# Design review: a nanobody against the ProP effector

The target was the ProP effector from Escherichia coli, possibly a single domain of the full protein. The site under study consisted mostly of helices, together with adjoining loops.

Target sequence: MTKRQRKNRKRINRLVEHWPELFNREKIQPLKVEIPNDLIQDIAIRELAFGAGALRAAVASYVQSPRYYRALMAGGARYDLKGQPCGKVTPQEQKEAETRLMVLNDRQKARKPR

Starting nanobody (VHH) sequence: EVQLVESGGGLVQPGGSLRLSCAASGFTFSKDWMSWVRQAPGKGLEWVAVISQDGSEKDYVDSVKGRFTISRDNAKKSLYLQMNSLRAEDTAVYYCARDALWFLLSLSSDYLVRGQGTLVTVSS

Co-folded model of the target and the binder:
Amino acid sequence: MTKRQRKNRKRINRLVEHWPELFNREKIQPLKVEIPNDLIQDIAIRELAFGAGALRAAVASYVQSPRYYRALMAGGARYDLKGQPCGKVTPQEQKEAETRLMVLNDRQKARKPR
Amino acid sequence: EVQLVESGGGLVQPGGSLRLSCAASGFTFSKDWMSWVRQAPGKGLEWVAVISQDGSEKDYVDSVKGRFTISRDNAKKSLYLQMNSLRAEDTAVYYCARDALWFLLSLSSDYLVRGQGTLVTVSS
Repeated sequence: MTKRQRKNRKRINRLVEHWPELFNREKIQPLKVEIPNDLIQDIAIRELAFGAGALRAAVASYVQSPRYYRALMAGGARYDLKGQPCGKVTPQEQKEAETRLMVLNDRQKARKPR
Repeated sequence: EVQLVESGGGLVQPGGSLRLSCAASGFTFSKDWMSWVRQAPGKGLEWVAVISQDGSEKDYVDSVKGRFTISRDNAKKSLYLQMNSLRAEDTAVYYCARDALWFLLSLSSDYLVRGQGTLVTVSS
């Protein structure tokens, strides 16, 4: 496991630890677009030792992944901190996610043995 | 109306330096995380750097760490990118953007707010 992969895993584990109703390693869900503001507010209310920069990096690690792109491609609801539906993934957002996933798949094909 | 205007690009030799500036208006600059993104010829957008509202938190893509420094001046509503030890692969149009995390979350162009960009060419 690379240094970057280890760092990303730790970031995502912190999200799951504090907000297990939304973040789950086994079930990746589209997030409410403004979720970072909710997370910052919740950190302040609960007095968590979770800095704003670390939070942003953790959320970025979660959303910049093939699994998150697949979740967006599937469409449907976006979810808030309590795991409740909050907004929807639009057809345009689904198409953009498909494009990003296709780029990743093409890179895997190029590295594939004969 | 939100406006972001980049400047400071130009032609520079490898190993050289440039300082990019961004003038912001039409929103409360001090309340937003700000980013630099770039687009190399024929490539997609690449996030380069981000800075928190008060400048206390910064992060960079690995390829520019130790060479680029993001900064801001909230009184002047300005964002900066100091680029040192420039390489040919840094050649791109550089865009000032309101924090790209909303774009990464949504993948909607409604959340990607950027200016026209400033061209940086690194060539002998």

All structures and binding effects described here were computed, not measured. Residues are numbered sequentially along each chain, without an antibody numbering scheme. Each mutant was made from, and compared with, the best design at that point, called the parent sequence.

## The middle of CDR3

The first mutation was L105I. The original Leu105 had no contacts that could be assigned, because the starting nanobody could not be placed reliably on the target. The mutant came out far ahead in the prediction and became the parent sequence. Ile105 sat against target Leu31, Val33, Pro36 and Val59, while its backbone hydrogen-bonded to target Tyr68 and Arg78. Leucine and isoleucine are alike in size and hydrophobicity, so shape probably made the difference. Isoleucine branches closer to the backbone, which may have fitted this nonpolar patch better or favored a loop conformation suited to the hydrogen bonds.

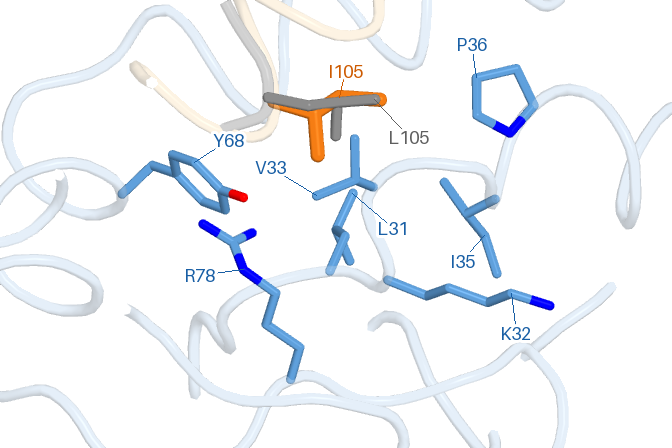
L105I is shown with the old side chain in gray, the new one in orange, and target residues including Leu31, Val33, Pro36, Tyr68 and Arg78 in blue. Dashes in these pictures mark polar contacts in a single prediction; the text follows the consensus of the predictions, so the two can differ.

I105L and S106L together put leucine back at that patch and replaced Ser106, which had touched target Val33 and made a backbone hydrogen bond to target Arg78. The predicted effect was strongly negative. The binder no longer had a well-defined placement. Losing Ile105 could have been enough to cause this, so the effect of Leu106 remained unknown.

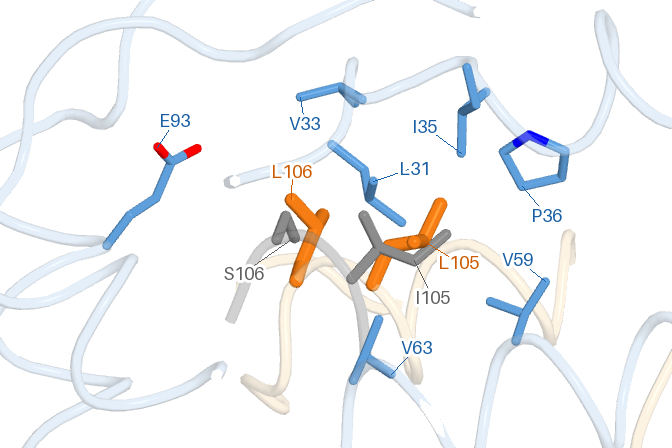
I105L and S106L are shown with target residues including Leu31, Val33, Pro36, Val59 and Glu93.

The next mutant combined D99E, at an aspartate that formed a salt bridge with target Arg56, and I105E, at the isoleucine in the nonpolar patch. It fell far behind in the prediction, and no reliable complex emerged. Burying a carboxylate among hydrophobic side chains is costly, which made Glu105 a likely cause, although the longer acid at position 99 may also have contributed.

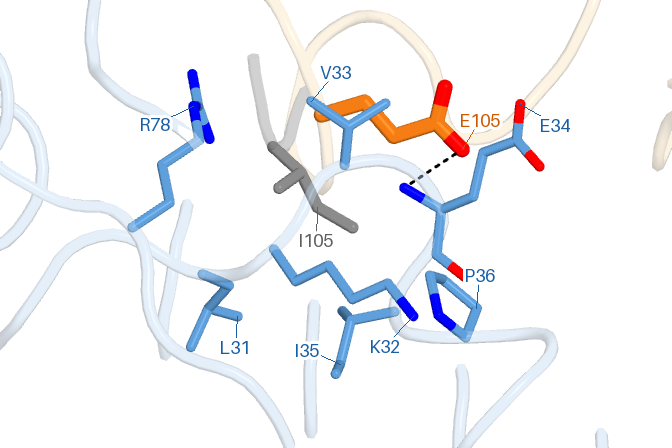
I105E is shown with target residues including Leu31, Val33, Glu34, Pro36 and Arg78.

## CDR3 along the target's helices and loops

L101P replaced a leucine that rested against target Pro36, Arg56, Val59 and Ala60. It was predicted to impair binding. Pro101 kept target Pro36 and Arg56 but no longer reached Val59 or Ala60, and a salt bridge appeared elsewhere between binder Glu46 and target Arg107. The compact proline ring probably covered less of this surface, and it may also have constrained the loop.

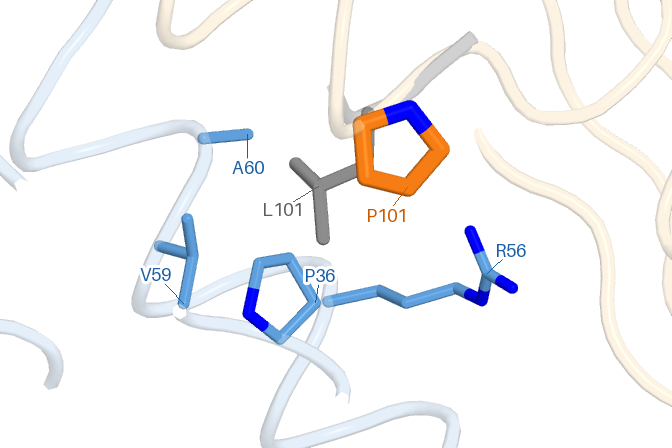
L101P is shown beside target Pro36, Arg56, Val59 and Ala60.

S106N changed only the serine next to target Val33 and Arg78. This mutation was predicted to be strongly deleterious, leaving the binder without a dependable position on the target. Both residues are polar, so asparagine's greater size or different backbone preferences may have disturbed the segment that hydrogen-bonded to Arg78.

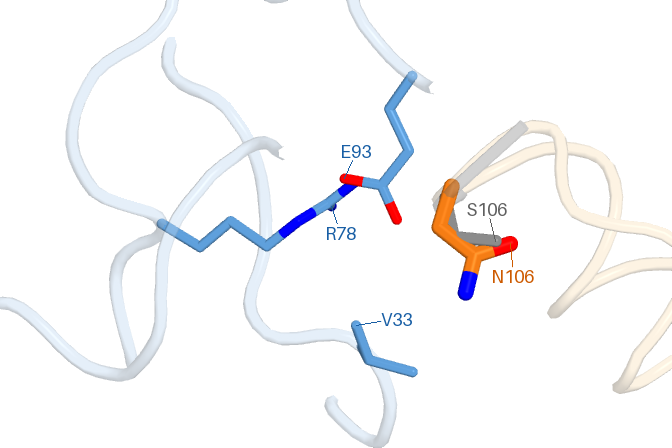
S106N is shown with target Val33, Arg78 and Glu93.

F103R put a positive charge in place of a phenylalanine that only grazed target Arg100. The mutant came out far behind in the prediction. Arg103 made no lasting contact with the target, and binder Trp102 lost its contact with target Val33. Repulsion from Arg100 was one possibility, but so large an effect from so marginal a contact suggested that Phe103 also helped to shape CDR3.

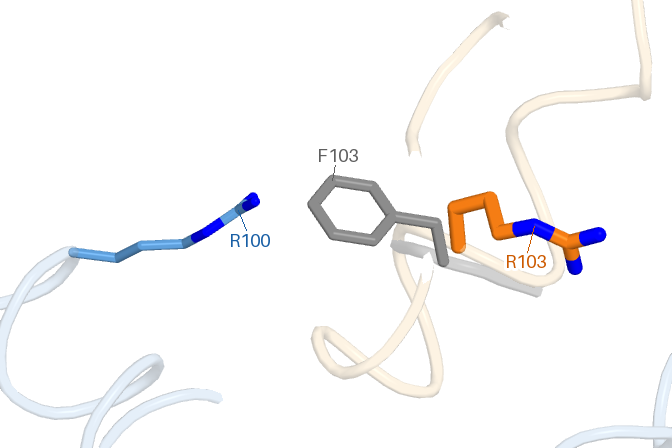
F103R is shown with target Arg100.

L107W enlarged a leucine nestled among target Tyr69, Leu72, Glu96, Ala97 and Arg100. The predicted effect was negative. Trp107 retained target Tyr69, Glu96 and Arg100 but lost Leu72 and Ala97, while binder Glu46 again paired with target Arg107. The indole was probably too bulky to settle as deeply as leucine.

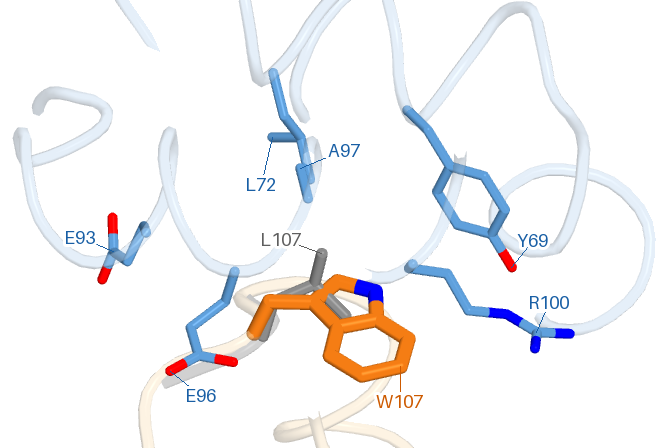
L107W is shown among target Tyr69, Leu72, Glu93, Glu96, Ala97 and Arg100.

L104I altered a leucine whose target partner was Gln64. It was predicted to be neutral, and the parent sequence was kept. Ile104 touched target Ala60 and Val63 as well as Gln64, but binder Leu101 lost its contact with Ala60. The gain and loss may have cancelled, with the same surface largely being shared out differently.

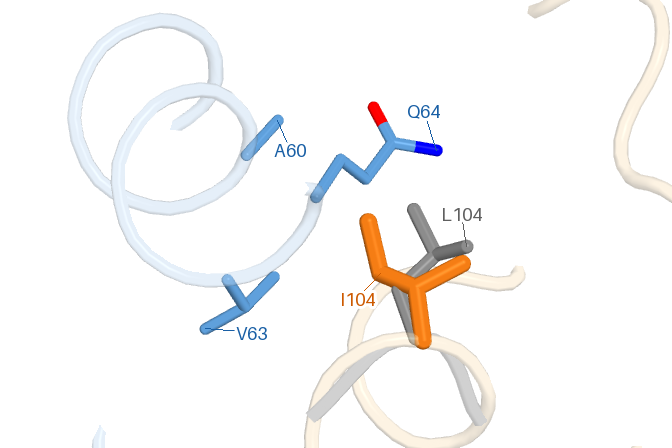
L104I is shown beside target Ala60, Val63 and Gln64.

S106N was then paired with L107D, changing both the serine beside target Val33 and the leucine beside target Tyr69 and Leu72. The pair was predicted to impair binding severely, and no trustworthy binding geometry remained. S106N had done the same alone. Aspartate seemed a poor match for a partly nonpolar recess near target Glu96, but its own effect could not be separated.

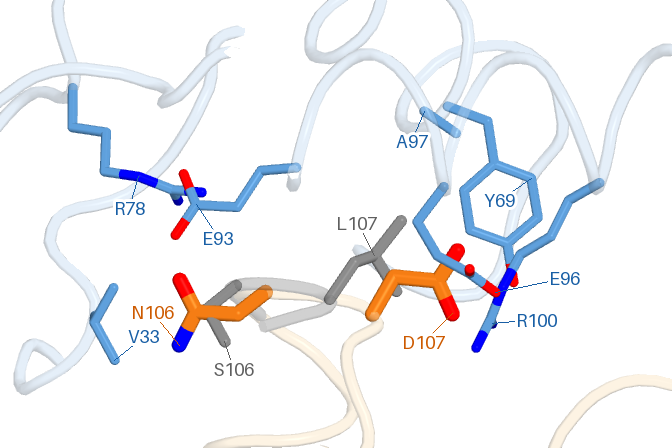
L107D and S106N are shown with the mutant laid onto the earlier design's pose, near target residues including Val33, Tyr69, Arg78 and Glu96.

F103P replaced the phenylalanine that lightly brushed target Arg100. The predicted effect was large and negative, and the nanobody could no longer be placed with confidence. Proline restricts the backbone and removes its amide hydrogen, either of which could have distorted the loop. Together with F103R, this pointed to a structural role for Phe103 that its target contacts did not reveal.

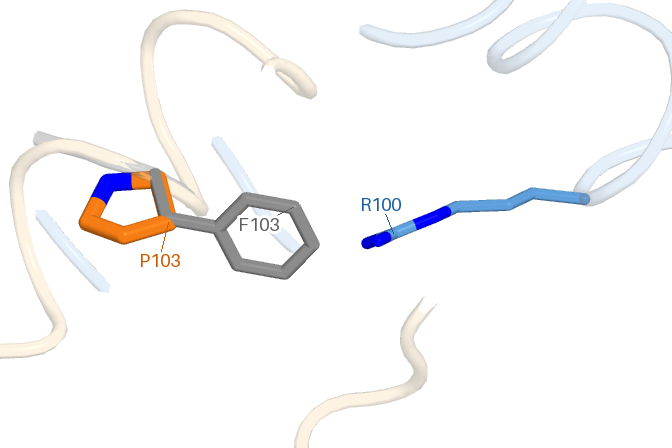
F103P is shown with target Arg100.

I105Y introduced an aromatic ring where isoleucine met target Leu31, Val33, Pro36 and Val59. In the prediction this mutant ended far behind, with no settled binding mode. Tyrosine was probably too large for the patch. Since designs with leucine or glutamate here had also lacked a reliable placement, the position seemed to need a particular shape as well as hydrophobicity.

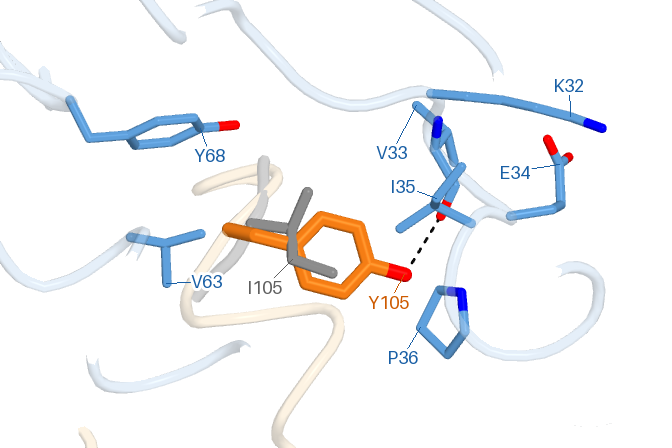
I105Y is shown with target residues including Val33, Ile35, Pro36, Val63 and Tyr68.

## CDR1 and target Arg56

W33E replaced a CDR1 tryptophan that lay against target Ala52 and Arg56. It was predicted to be beneficial, and it joined L105I in the parent sequence. Glu33 stayed in contact with Arg56 and formed a salt bridge with it. The charge pairing plausibly outweighed what the tryptophan had provided in that arrangement.

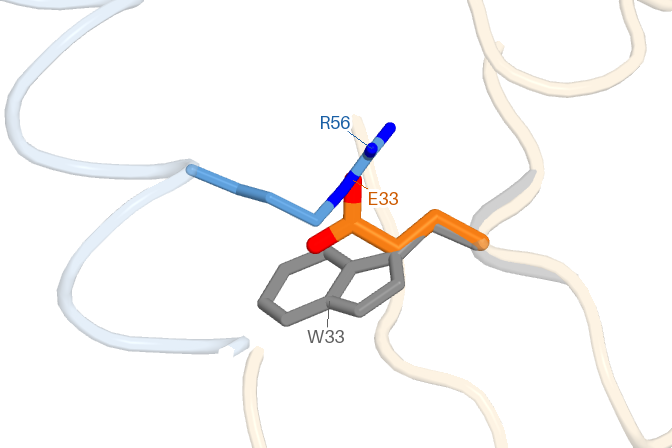
W33E is shown beside target Arg56, with the old binder laid onto the new pose.

D32Y and E33W changed Asp32, which had no persistent target contact, and restored tryptophan in place of the glutamate paired with target Arg56. This mutant was predicted to improve binding greatly and became the parent sequence. Trp33 now lay against target Pro36, Ile40, Leu55 and Arg56 and hydrogen-bonded to Asn37. The backbone of binder Lys31 also bonded to target Asn37, and binder Trp47 and Val50 met target Arg56. Binder Lys65 was no longer close to the like charge of target Arg4. A backbone hydrogen bond from binder Leu45 to target Arg100 was lost, as was the contact of binder Trp102 with target Val33.

The new parent differed from the earlier L105I design only by D32Y, which tied the gain over that design to Tyr32. Yet Tyr32 had no persistent target contact either. It probably acted indirectly, perhaps by reshaping CDR1 so that Trp33 could seat more fully.

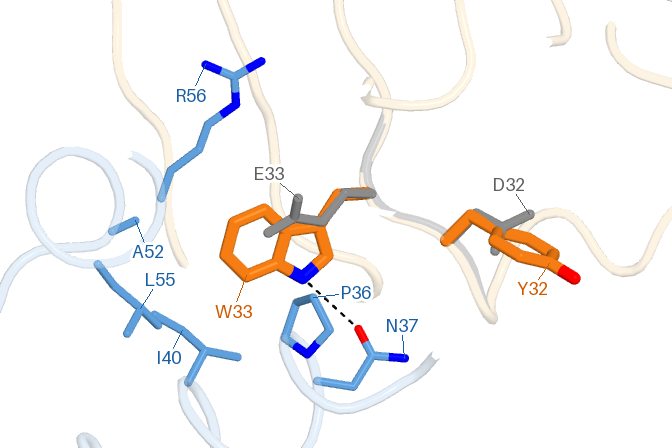
E33W and D32Y are shown with target Pro36, Asn37, Ile40, Ala52, Leu55 and Arg56, with the old binder laid onto the new pose.

## Contacts across the three CDRs

K31N and L107V altered the CDR1 lysine whose backbone bonded to target Asn37 and the CDR3 leucine in the recess by target Tyr69. The combination was predicted to be strongly deleterious. Asn31 had no stable partner on the target, and binder Trp33 lost target Pro36, Asn37 and Ile40. Val107 kept most of leucine's contacts, trading target Ala97 for Glu93. Salt bridges appeared from binder Glu46 to target Arg107 and from binder Asp62 to target Arg4. The loosening of CDR1 offered a likely explanation, though neither mutation was tested alone.

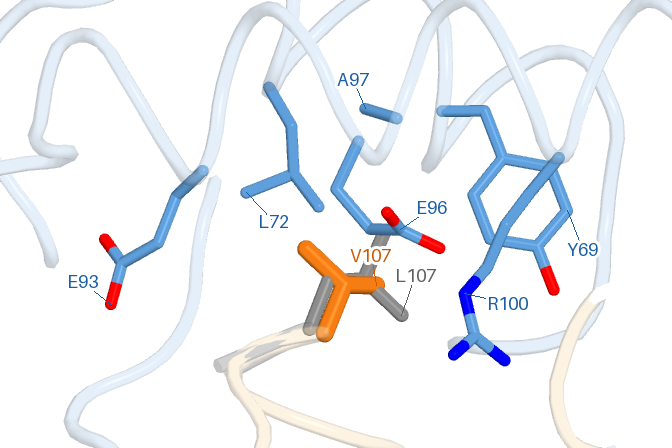
L107V is shown among target Tyr69, Leu72, Glu93, Glu96, Ala97 and Arg100.

S106E and Y111V changed CDR3 residues that both touched target Val33. The mutant came out far behind in the prediction. Glu106 kept that contact and the backbone bond to target Arg78, but brought its negative charge close to target Glu93. Val111 no longer engaged the target. Elsewhere, binder Trp102 regained target Val33 and binder Trp47 lost target Arg56. Charge repulsion, the missing tyrosine ring, or both may have been responsible.

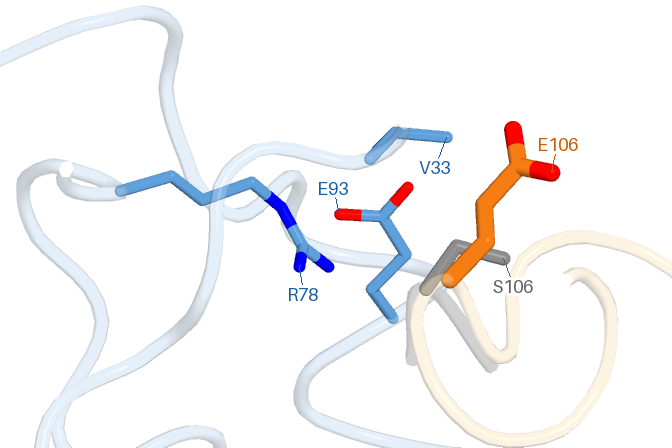
S106E is shown with target Val33, Arg78 and Glu93.

L101F placed a ring where leucine touched target Pro36, Arg56, Val59 and Ala60. Its predicted effect was strongly negative. Phe101 kept all of these but Ala60, and binder Trp102 picked up target Glu34. In CDR1, however, Lys31 and Trp33 lost their hydrogen bonds to target Asn37, and Trp33 also left target Pro36. The larger ring may have displaced CDR1. As proline had also fallen behind, leucine appeared the best fit of the residues tried here.

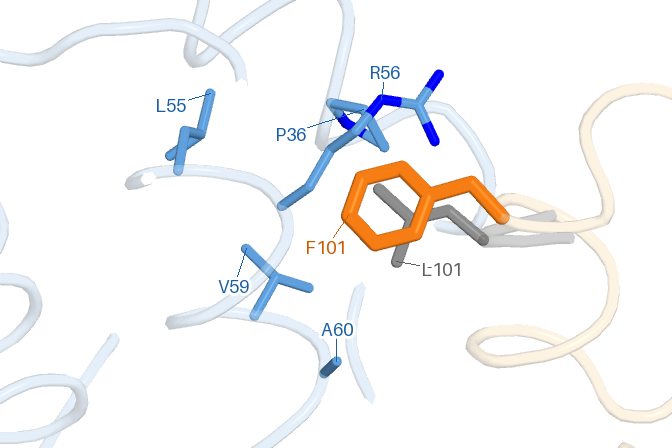
L101F is shown beside target Pro36, Leu55, Arg56, Val59 and Ala60.

Q53L replaced a CDR2 glutamine that lay against target Asn37. It was predicted to impair binding. Leu53 touched target Ile40 instead, and binder Glu57 gained hydrogen bonds to the backbone of target Ala52 and Gly53. Binder Trp33 gained target Ala52 but lost Pro36 and Asn37, while binder Trp47 lost target Arg56. The new contacts seemed to come at the price of a less favorable seat for Trp33.

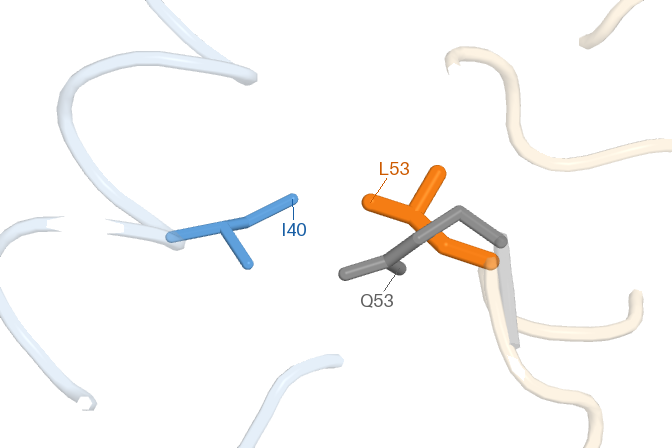
Q53L is shown beside target Ile40, with the old binder laid onto the new pose.

## The interface as a whole

The best design carried D32Y and L105I. It came out far ahead of the starting nanobody in the prediction, and its interface was modelled with confidence.

Final sequence: EVQLVESGGGLVQPGGSLRLSCAASGFTFSKYWMSWVRQAPGKGLEWVAVISQDGSEKDYVDSVKGRFTISRDNAKKSLYLQMNSLRAEDTAVYYCARDALWFLISLSSDYLVRGQGTLVTVSS

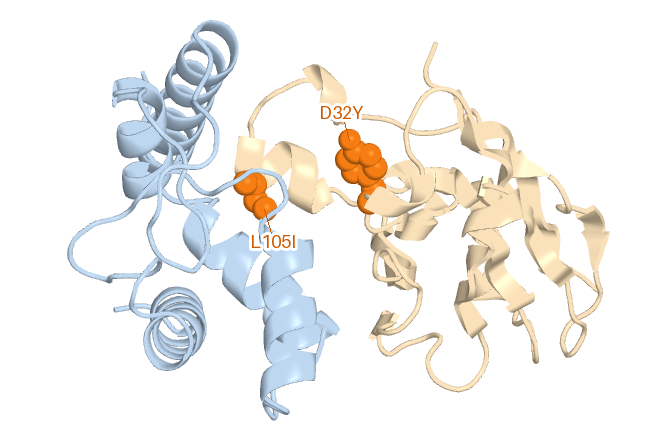
The whole final complex is shown with the target in pale blue, the binder in pale orange, and the side chains that differ from the start as orange spheres.

The predictions favored a CDR3 with closely fitted aliphatic side chains: Ile105 on the patch around target Val33, Leu101 against target Pro36 and Val59, and Leu107 in the recess by target Tyr69 and Leu72. They also favored keeping the small Ser106, whose backbone joined that of Ile105 in bonding to target Arg78, and Phe103 despite its modest contact. Binder position 104 accepted either leucine or isoleucine.

Around target Arg56, the preferred arrangement combined a salt bridge from binder Asp99 with contacts from binder Trp33, Trp47 and Val50. Trp33 did best with Tyr32 beside it, when it joined binder Lys31 and Gln53 in engaging target Asn37.

The predictions argued against aromatic bulk at binder positions 101, 105 and 107, proline at 101 or 103, arginine at 103, asparagine at 106 and leucine at 53. Acidic residues at 105 to 107 also looked unpromising, though they were tried only in double mutants. New contacts elsewhere did not make up for weakening the fit of CDR3 or drawing Trp33 away from target Pro36 and Asn37.